Engineer: The target is a deazaflavin-dependent nitroreductase family protein: MTSSTRPYVRRPWIARAVGDRLAPRFRPALVRRLSVPGRVTGRWRTTPVAVLDHGGASYLVAAFGVTDWALDLRASGRGRLTRADGRASFEIIATEVPVTERGPVLAAYRTSFGSAPGVAGAFRALPDPADHPTFRITP

The starting binder is this nanobody: DVQLVESGGGVVQPGGSLRLSCVASGYTSSIFFVGWYRQAPGKEREKVAHIYREGGTSYADSAKGRFTISRDESKNTVYLQMNSLRPEDTAAYYCRAYDATTDRDYWGQGTLVTVSS

All structures and binding outcomes here are computed, not measured.

Is it true that the binder substitutions I31->N, F32->Y and G56->Y together leave binding unaffected?

Analyst: No, predicted binding drops sharply. Beforehand, in CDR1, I31 has no lasting contact and F32 rests against target F64, while G56 in CDR2 grazes target V66 and L71. The mutant cannot be placed reliably, and no single substitution can be blamed.

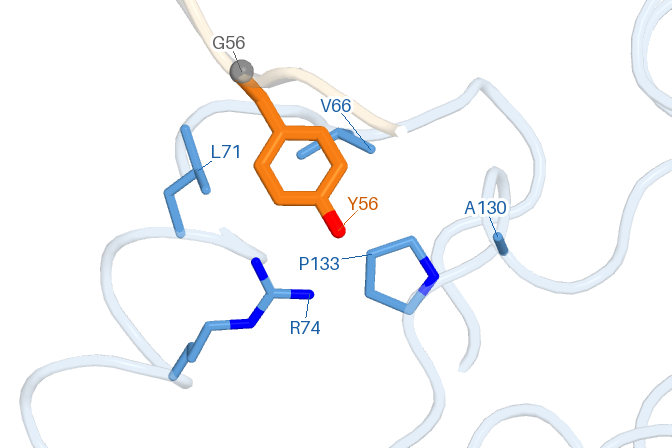
G56->Y is overlaid on the earlier pose near target V66 and L71, with the old residue gray, the new orange and the target blue. Only one of the repeated predictions is pictured each time, with dashes for its possible hydrogen bonds; the text goes by what most predictions agree on, which may be fewer bonds.

Engineer: In which direction does E54->S push binding?

Analyst: Downward, in the prediction. This CDR2 glutamate lies against target D68 and hydrogen-bonds to its backbone, despite their like charges. Serine touches target T67 and D68 but bonds to the V66 backbone instead, and the pose shifts. The original bond may be worth more than relief from repulsion.

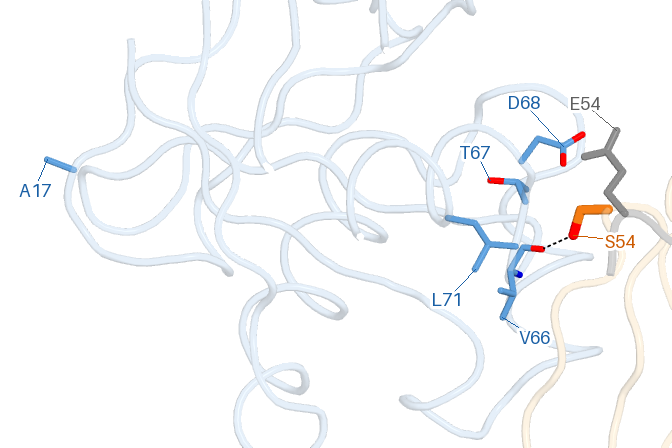
E54->S is shown beside target V66, T67 and D68.

Engineer: Is the binder worse than the incumbent after F32->D, G56->Q and S58->F?

Analyst: Yes, it is predicted to bind far worse, with no dependable pose. Aspartate puts charge where a ring met target F64, glutamine adds bulk near target V66, and phenylalanine cannot supply the hydrogen bond from CDR2's S58 to target D131. Any of these could contribute.

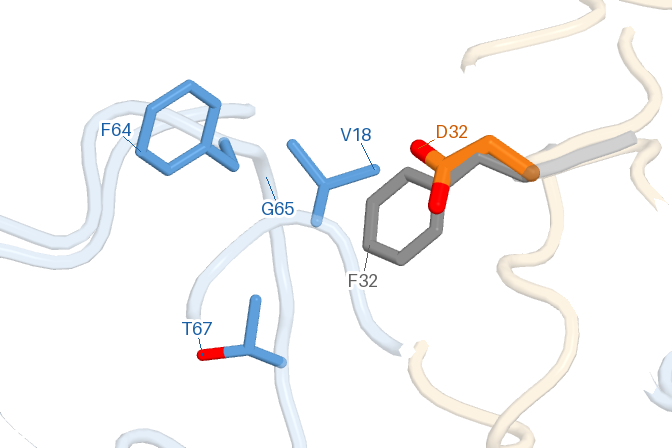
F32->D is overlaid on the earlier pose near target F64 and G65.

Engineer: What is the net effect of T28->I, F32->N and S58->K?

Analyst: A large loss in predicted binding, leaving the new contacts unknown. T28 in CDR1 has no steady partner, so disturbing the other positions' contacts with target F64 and D131 seems the likelier cause.

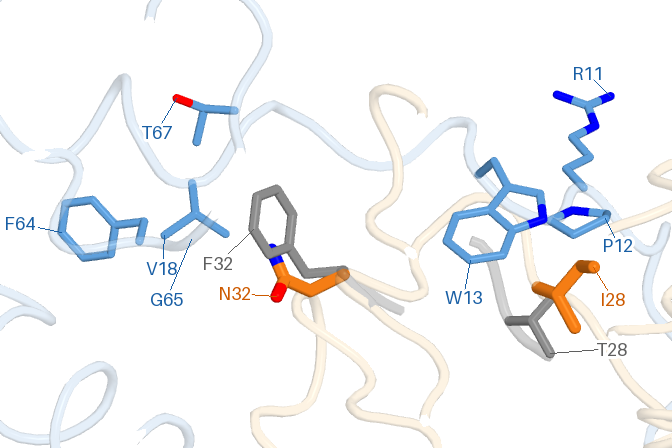
F32->N and T28->I are overlaid on the earlier pose with target P12, W13 and F64.

Engineer: Where does the E54->R mutant land relative to the incumbent?

Analyst: Far below it, with no credible modelled pose. A positive charge near target D68 looks attractive, but glutamate's hydrogen bond is to the backbone. Arginine is longer and its side chain donates rather than accepts such bonds, so it may not fit.

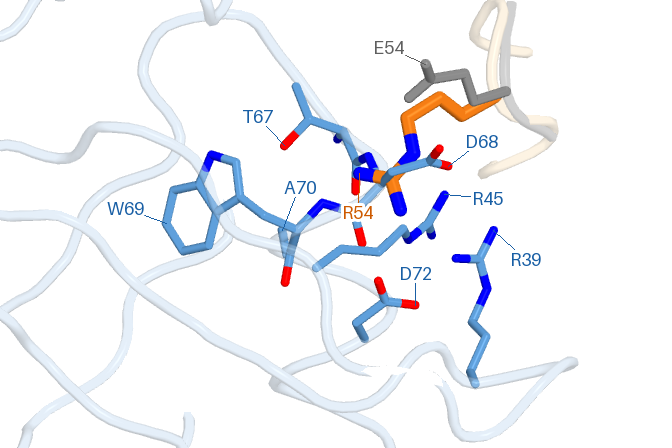
E54->R is overlaid on the earlier pose near target R39, R45 and D68.

Engineer: Sort Y27->M into one of three bins: stronger binder, weaker binder or no change.

Analyst: Stronger, as predicted here, so it becomes the incumbent. Neither side chain at this CDR1 position steadily touches the target. Binder E54 gains packing against target T67, but the contacts do not clearly explain the improvement.

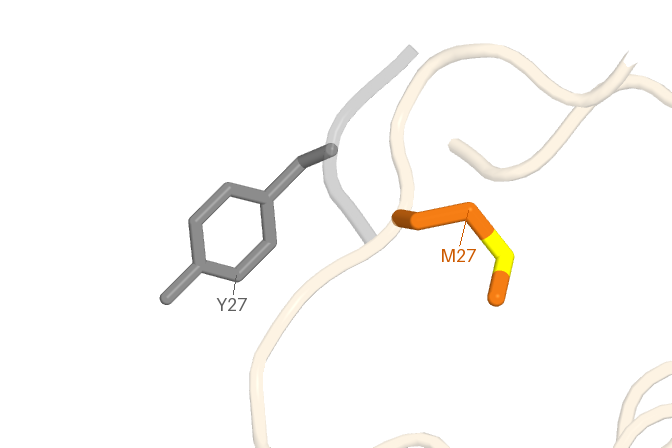
Y27->M is shown on the new pose, with no target residue close enough to draw.

Engineer: Is it true that F33->L leaves binding unaffected?

Analyst: No, expected binding drops. F33 in CDR1 sits against target L126, which leucine scarcely reaches. Hydrophobic character alone seems insufficient without the ring's size.

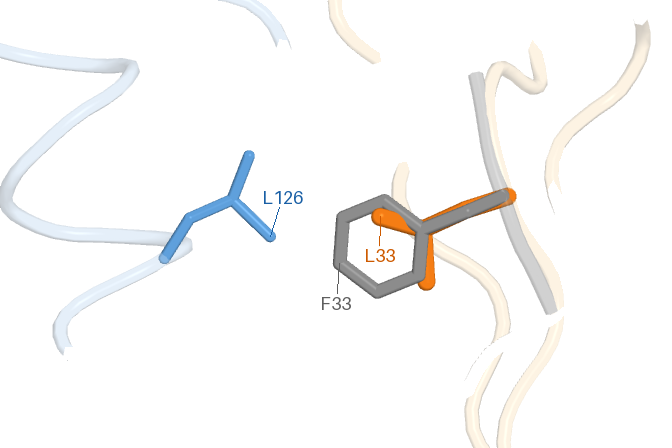
F33->L is shown on the new pose beside target L126.

Engineer: In which direction do F32->N, Y52->I and E54->R push binding?

Analyst: Steeply downward, with no trustworthy predicted complex. The incumbent's F32 meets target P12 and F64, its Y52 in CDR2 covers target G65, V66 and L126 and hydrogen-bonds to D131, and its E54 holds the target's D68 backbone. E54->R alone is already damaging in the starting design, so the others' shares are unclear.

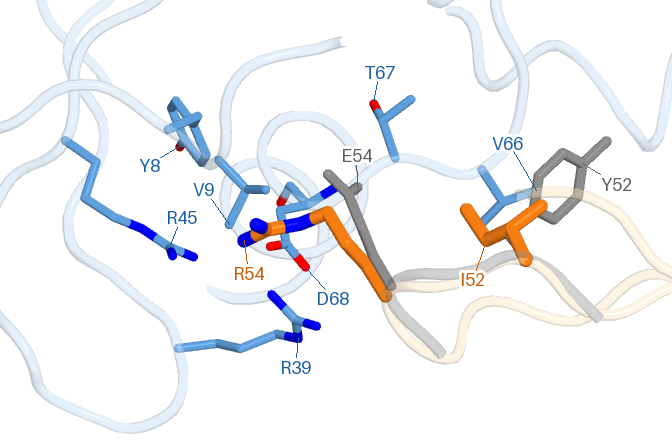
Y52->I and E54->R are overlaid on the earlier pose near target V66, T67 and D68.

Engineer: Is the binder worse after Y52->K?

Analyst: Yes, far worse in the prediction, and it finds no reliable placement. A flexible, charged chain probably cannot replace the ring against target G65, V66 and L126, even with acidic D131 nearby.

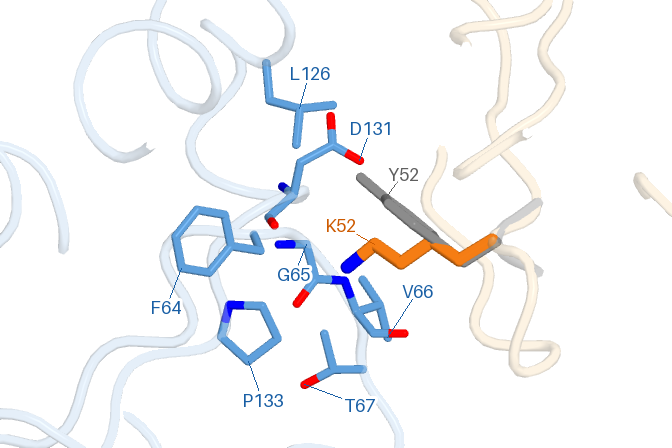
Y52->K is overlaid on the earlier pose near target V66, L126 and D131.

Engineer: What is the net effect of G56->L?

Analyst: A heavy loss in computed binding, without a settled pose. Glycine only brushes target V66 and L71, but that need not mean there is a pocket to fill. Leucine may crowd them or strain the CDR2 backbone.

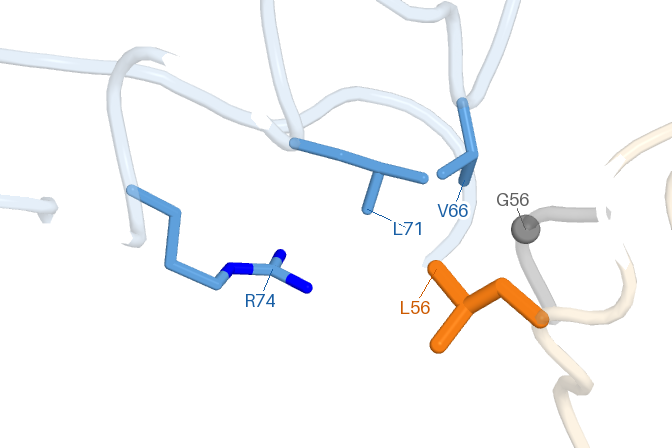
G56->L is shown with target V66, L71 and R74.

Engineer: Where does Y52->A land relative to the incumbent?

Analyst: Far below it in predicted binding, with its position unresolved. A methyl group presumably cannot span target G65, V66 and L126, and it offers target D131 no hydrogen bond.

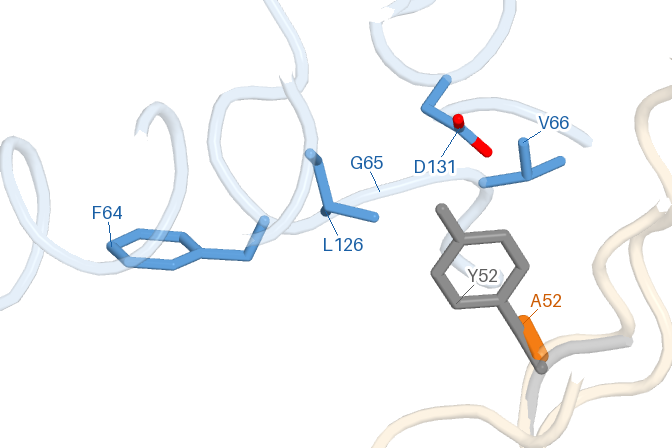
Y52->A is overlaid on the earlier pose near target G65, V66 and L126.

Engineer: Which bin takes Y52->N: stronger, weaker or unchanged?

Analyst: Much weaker, by prediction, again with no convincing pose. Asparagine can form hydrogen bonds, but is probably too short and polar to replace tyrosine between target V66, L126 and D131.

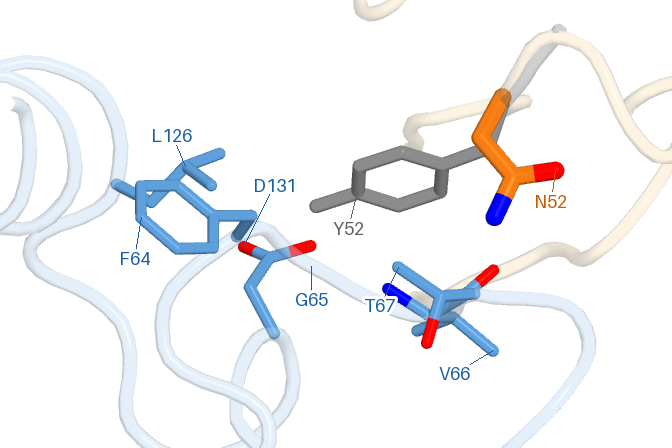
Y52->N is overlaid on the earlier pose near target V66, L126 and D131.

Engineer: Is it true that Y52->F, E54->D and S58->T leave binding unaffected?

Analyst: No, predicted binding rises, and all three join M27 in the incumbent. F52 keeps the ring's packing and now leans on target D131 without a hydrogen bond. D54 retains the bond to the target's D68 backbone, still near a like charge, and T58 retains the bond to target D131. The pose shifts, and binder F33 picks up target A125. The tyrosine hydroxyl seems dispensable here, though no substitution can take individual credit.

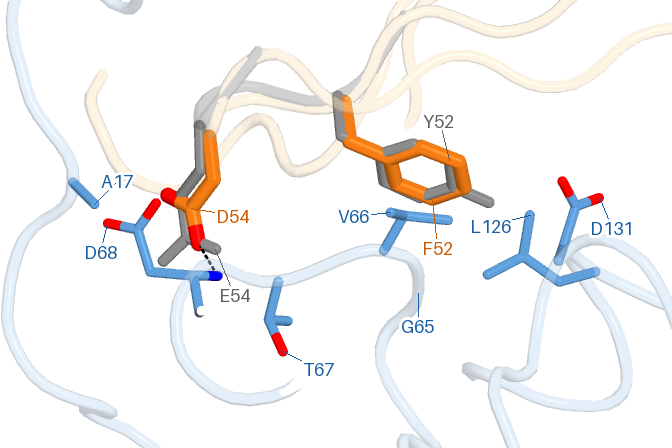
E54->D and Y52->F are shown on the new pose with target V66, D68, L126 and D131.

Engineer: In which direction does R96->G push binding?

Analyst: Far downward, with no dependable modelled complex. R96 in CDR3 hydrogen-bonds to the backbone of target A125. Glycine removes that side chain and may also loosen the loop.

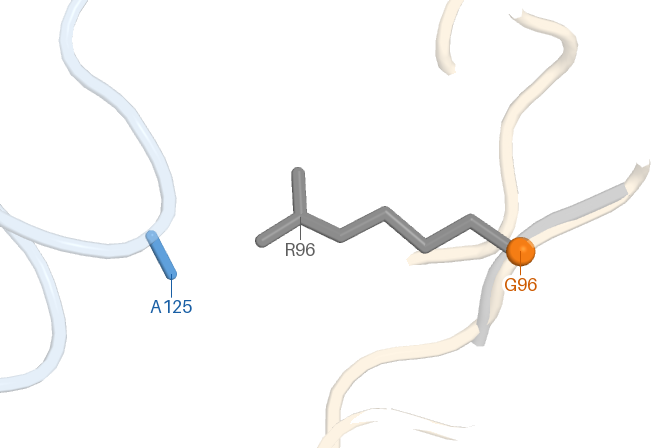
R96->G is overlaid on the earlier pose beside target A125.

Engineer: Is the binder worse than the incumbent after F32->L?

Analyst: No, it is predicted to bind better, and L32 is carried forward. Leucine lies against target F64 as phenylalanine did, with a shift in pose. A smaller hydrophobic side chain may let the surfaces settle together more comfortably.

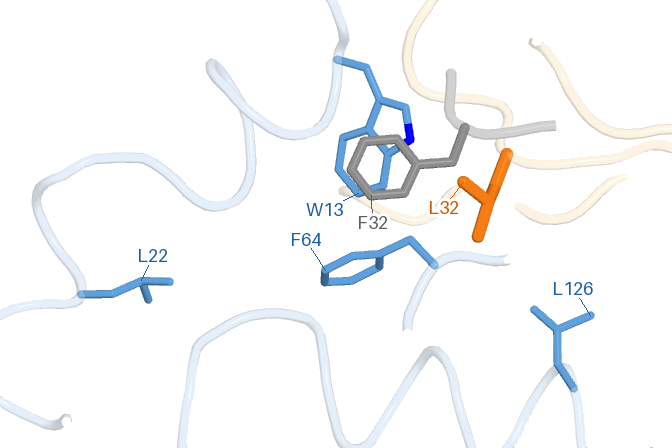
F32->L is shown with target W13, L22, F64 and L126.

Engineer: What is the net effect of G56->L on this incumbent?

Analyst: Again a large predicted loss, with no reliable pose. Glycine still skims target V66 and L71, and the intervening shifts apparently make leucine no easier to accommodate.

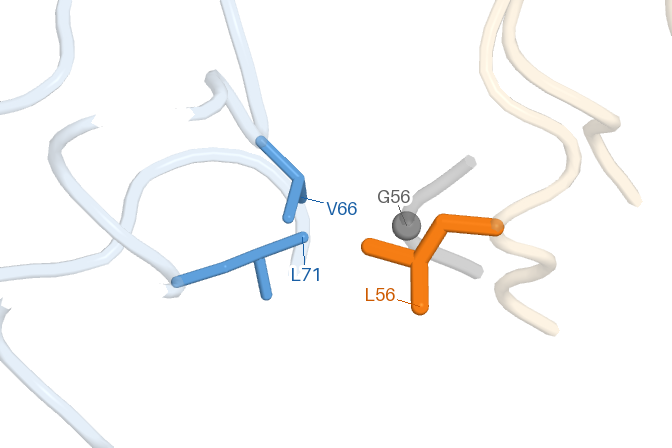
G56->L is shown beside target V66 and L71.

Engineer: Where does a mutant with R53->I, A100->S and D103->G land?

Analyst: Far below the incumbent in the prediction, and its placement is uncertain. R53 in CDR2 rests on target Y8. In CDR3, D103 forms a salt bridge with target R124, while A100 has no regular contact. Losing either interaction could matter, but the effects cannot be separated.

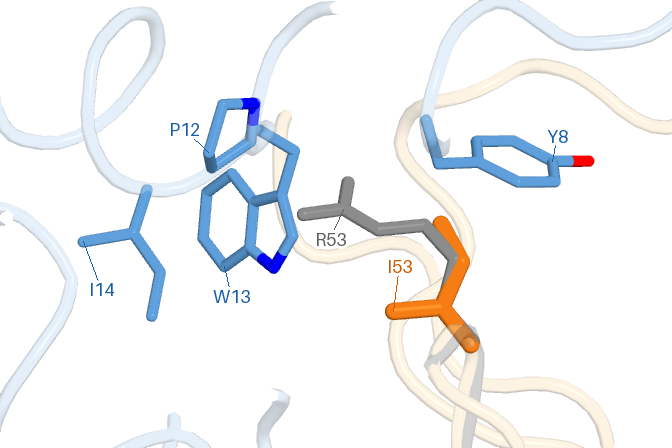
R53->I is overlaid on the earlier pose near target Y8, P12 and W13.

Engineer: Which design is best overall?

Analyst: The one carrying Y27->M, F32->L, Y52->F, E54->D and S58->T. It has a confidently modelled interface and is predicted to bind far better than the start: DVQLVESGGGVVQPGGSLRLSCVASGMTSSILFVGWYRQAPGKEREKVAHIFRDGGTTYADSAKGRFTISRDESKNTVYLQMNSLRPEDTAAYYCRAYDATTDRDYWGQGTLVTVSS

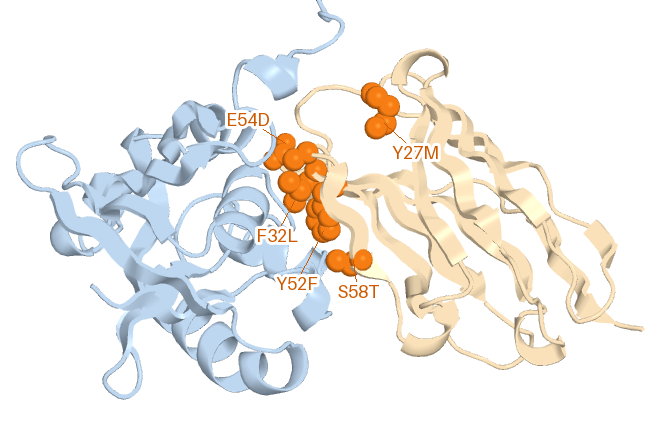
The final complex shows the target in pale blue and the binder in pale orange, with substituted side chains as orange spheres.

Engineer: What does this target want from a binder?

Analyst: The predictions favor hydrophobic packing on the target's loops: binder L32 against target F64, phenylalanine at binder position 33 against target L126 and neighboring A125, and an aromatic ring at 52 over target G65, V66 and L126. They also favor methionine at 27, for unclear reasons.

Among polar contacts, they favor an acidic residue at binder position 54 for the target's D68 backbone, and arginine at 96 for its A125 backbone. The best design also hydrogen-bonds to target D131 through H50 and a small hydroxyl side chain at 58. Binder K47 forms salt bridges with target D128 and D131, and binder D103 with target R124. Binder S29 and R53 meet target Y8, and binder Y98 meets target G121 and A125. These supporting positions are not tested singly.

The predictions argue against lysine, alanine or asparagine at binder position 52, leucine at 33, serine or arginine at 54, glycine at 96, and bulk in place of G56. Polar residues at 32 fare poorly too, though they appear only in combinations.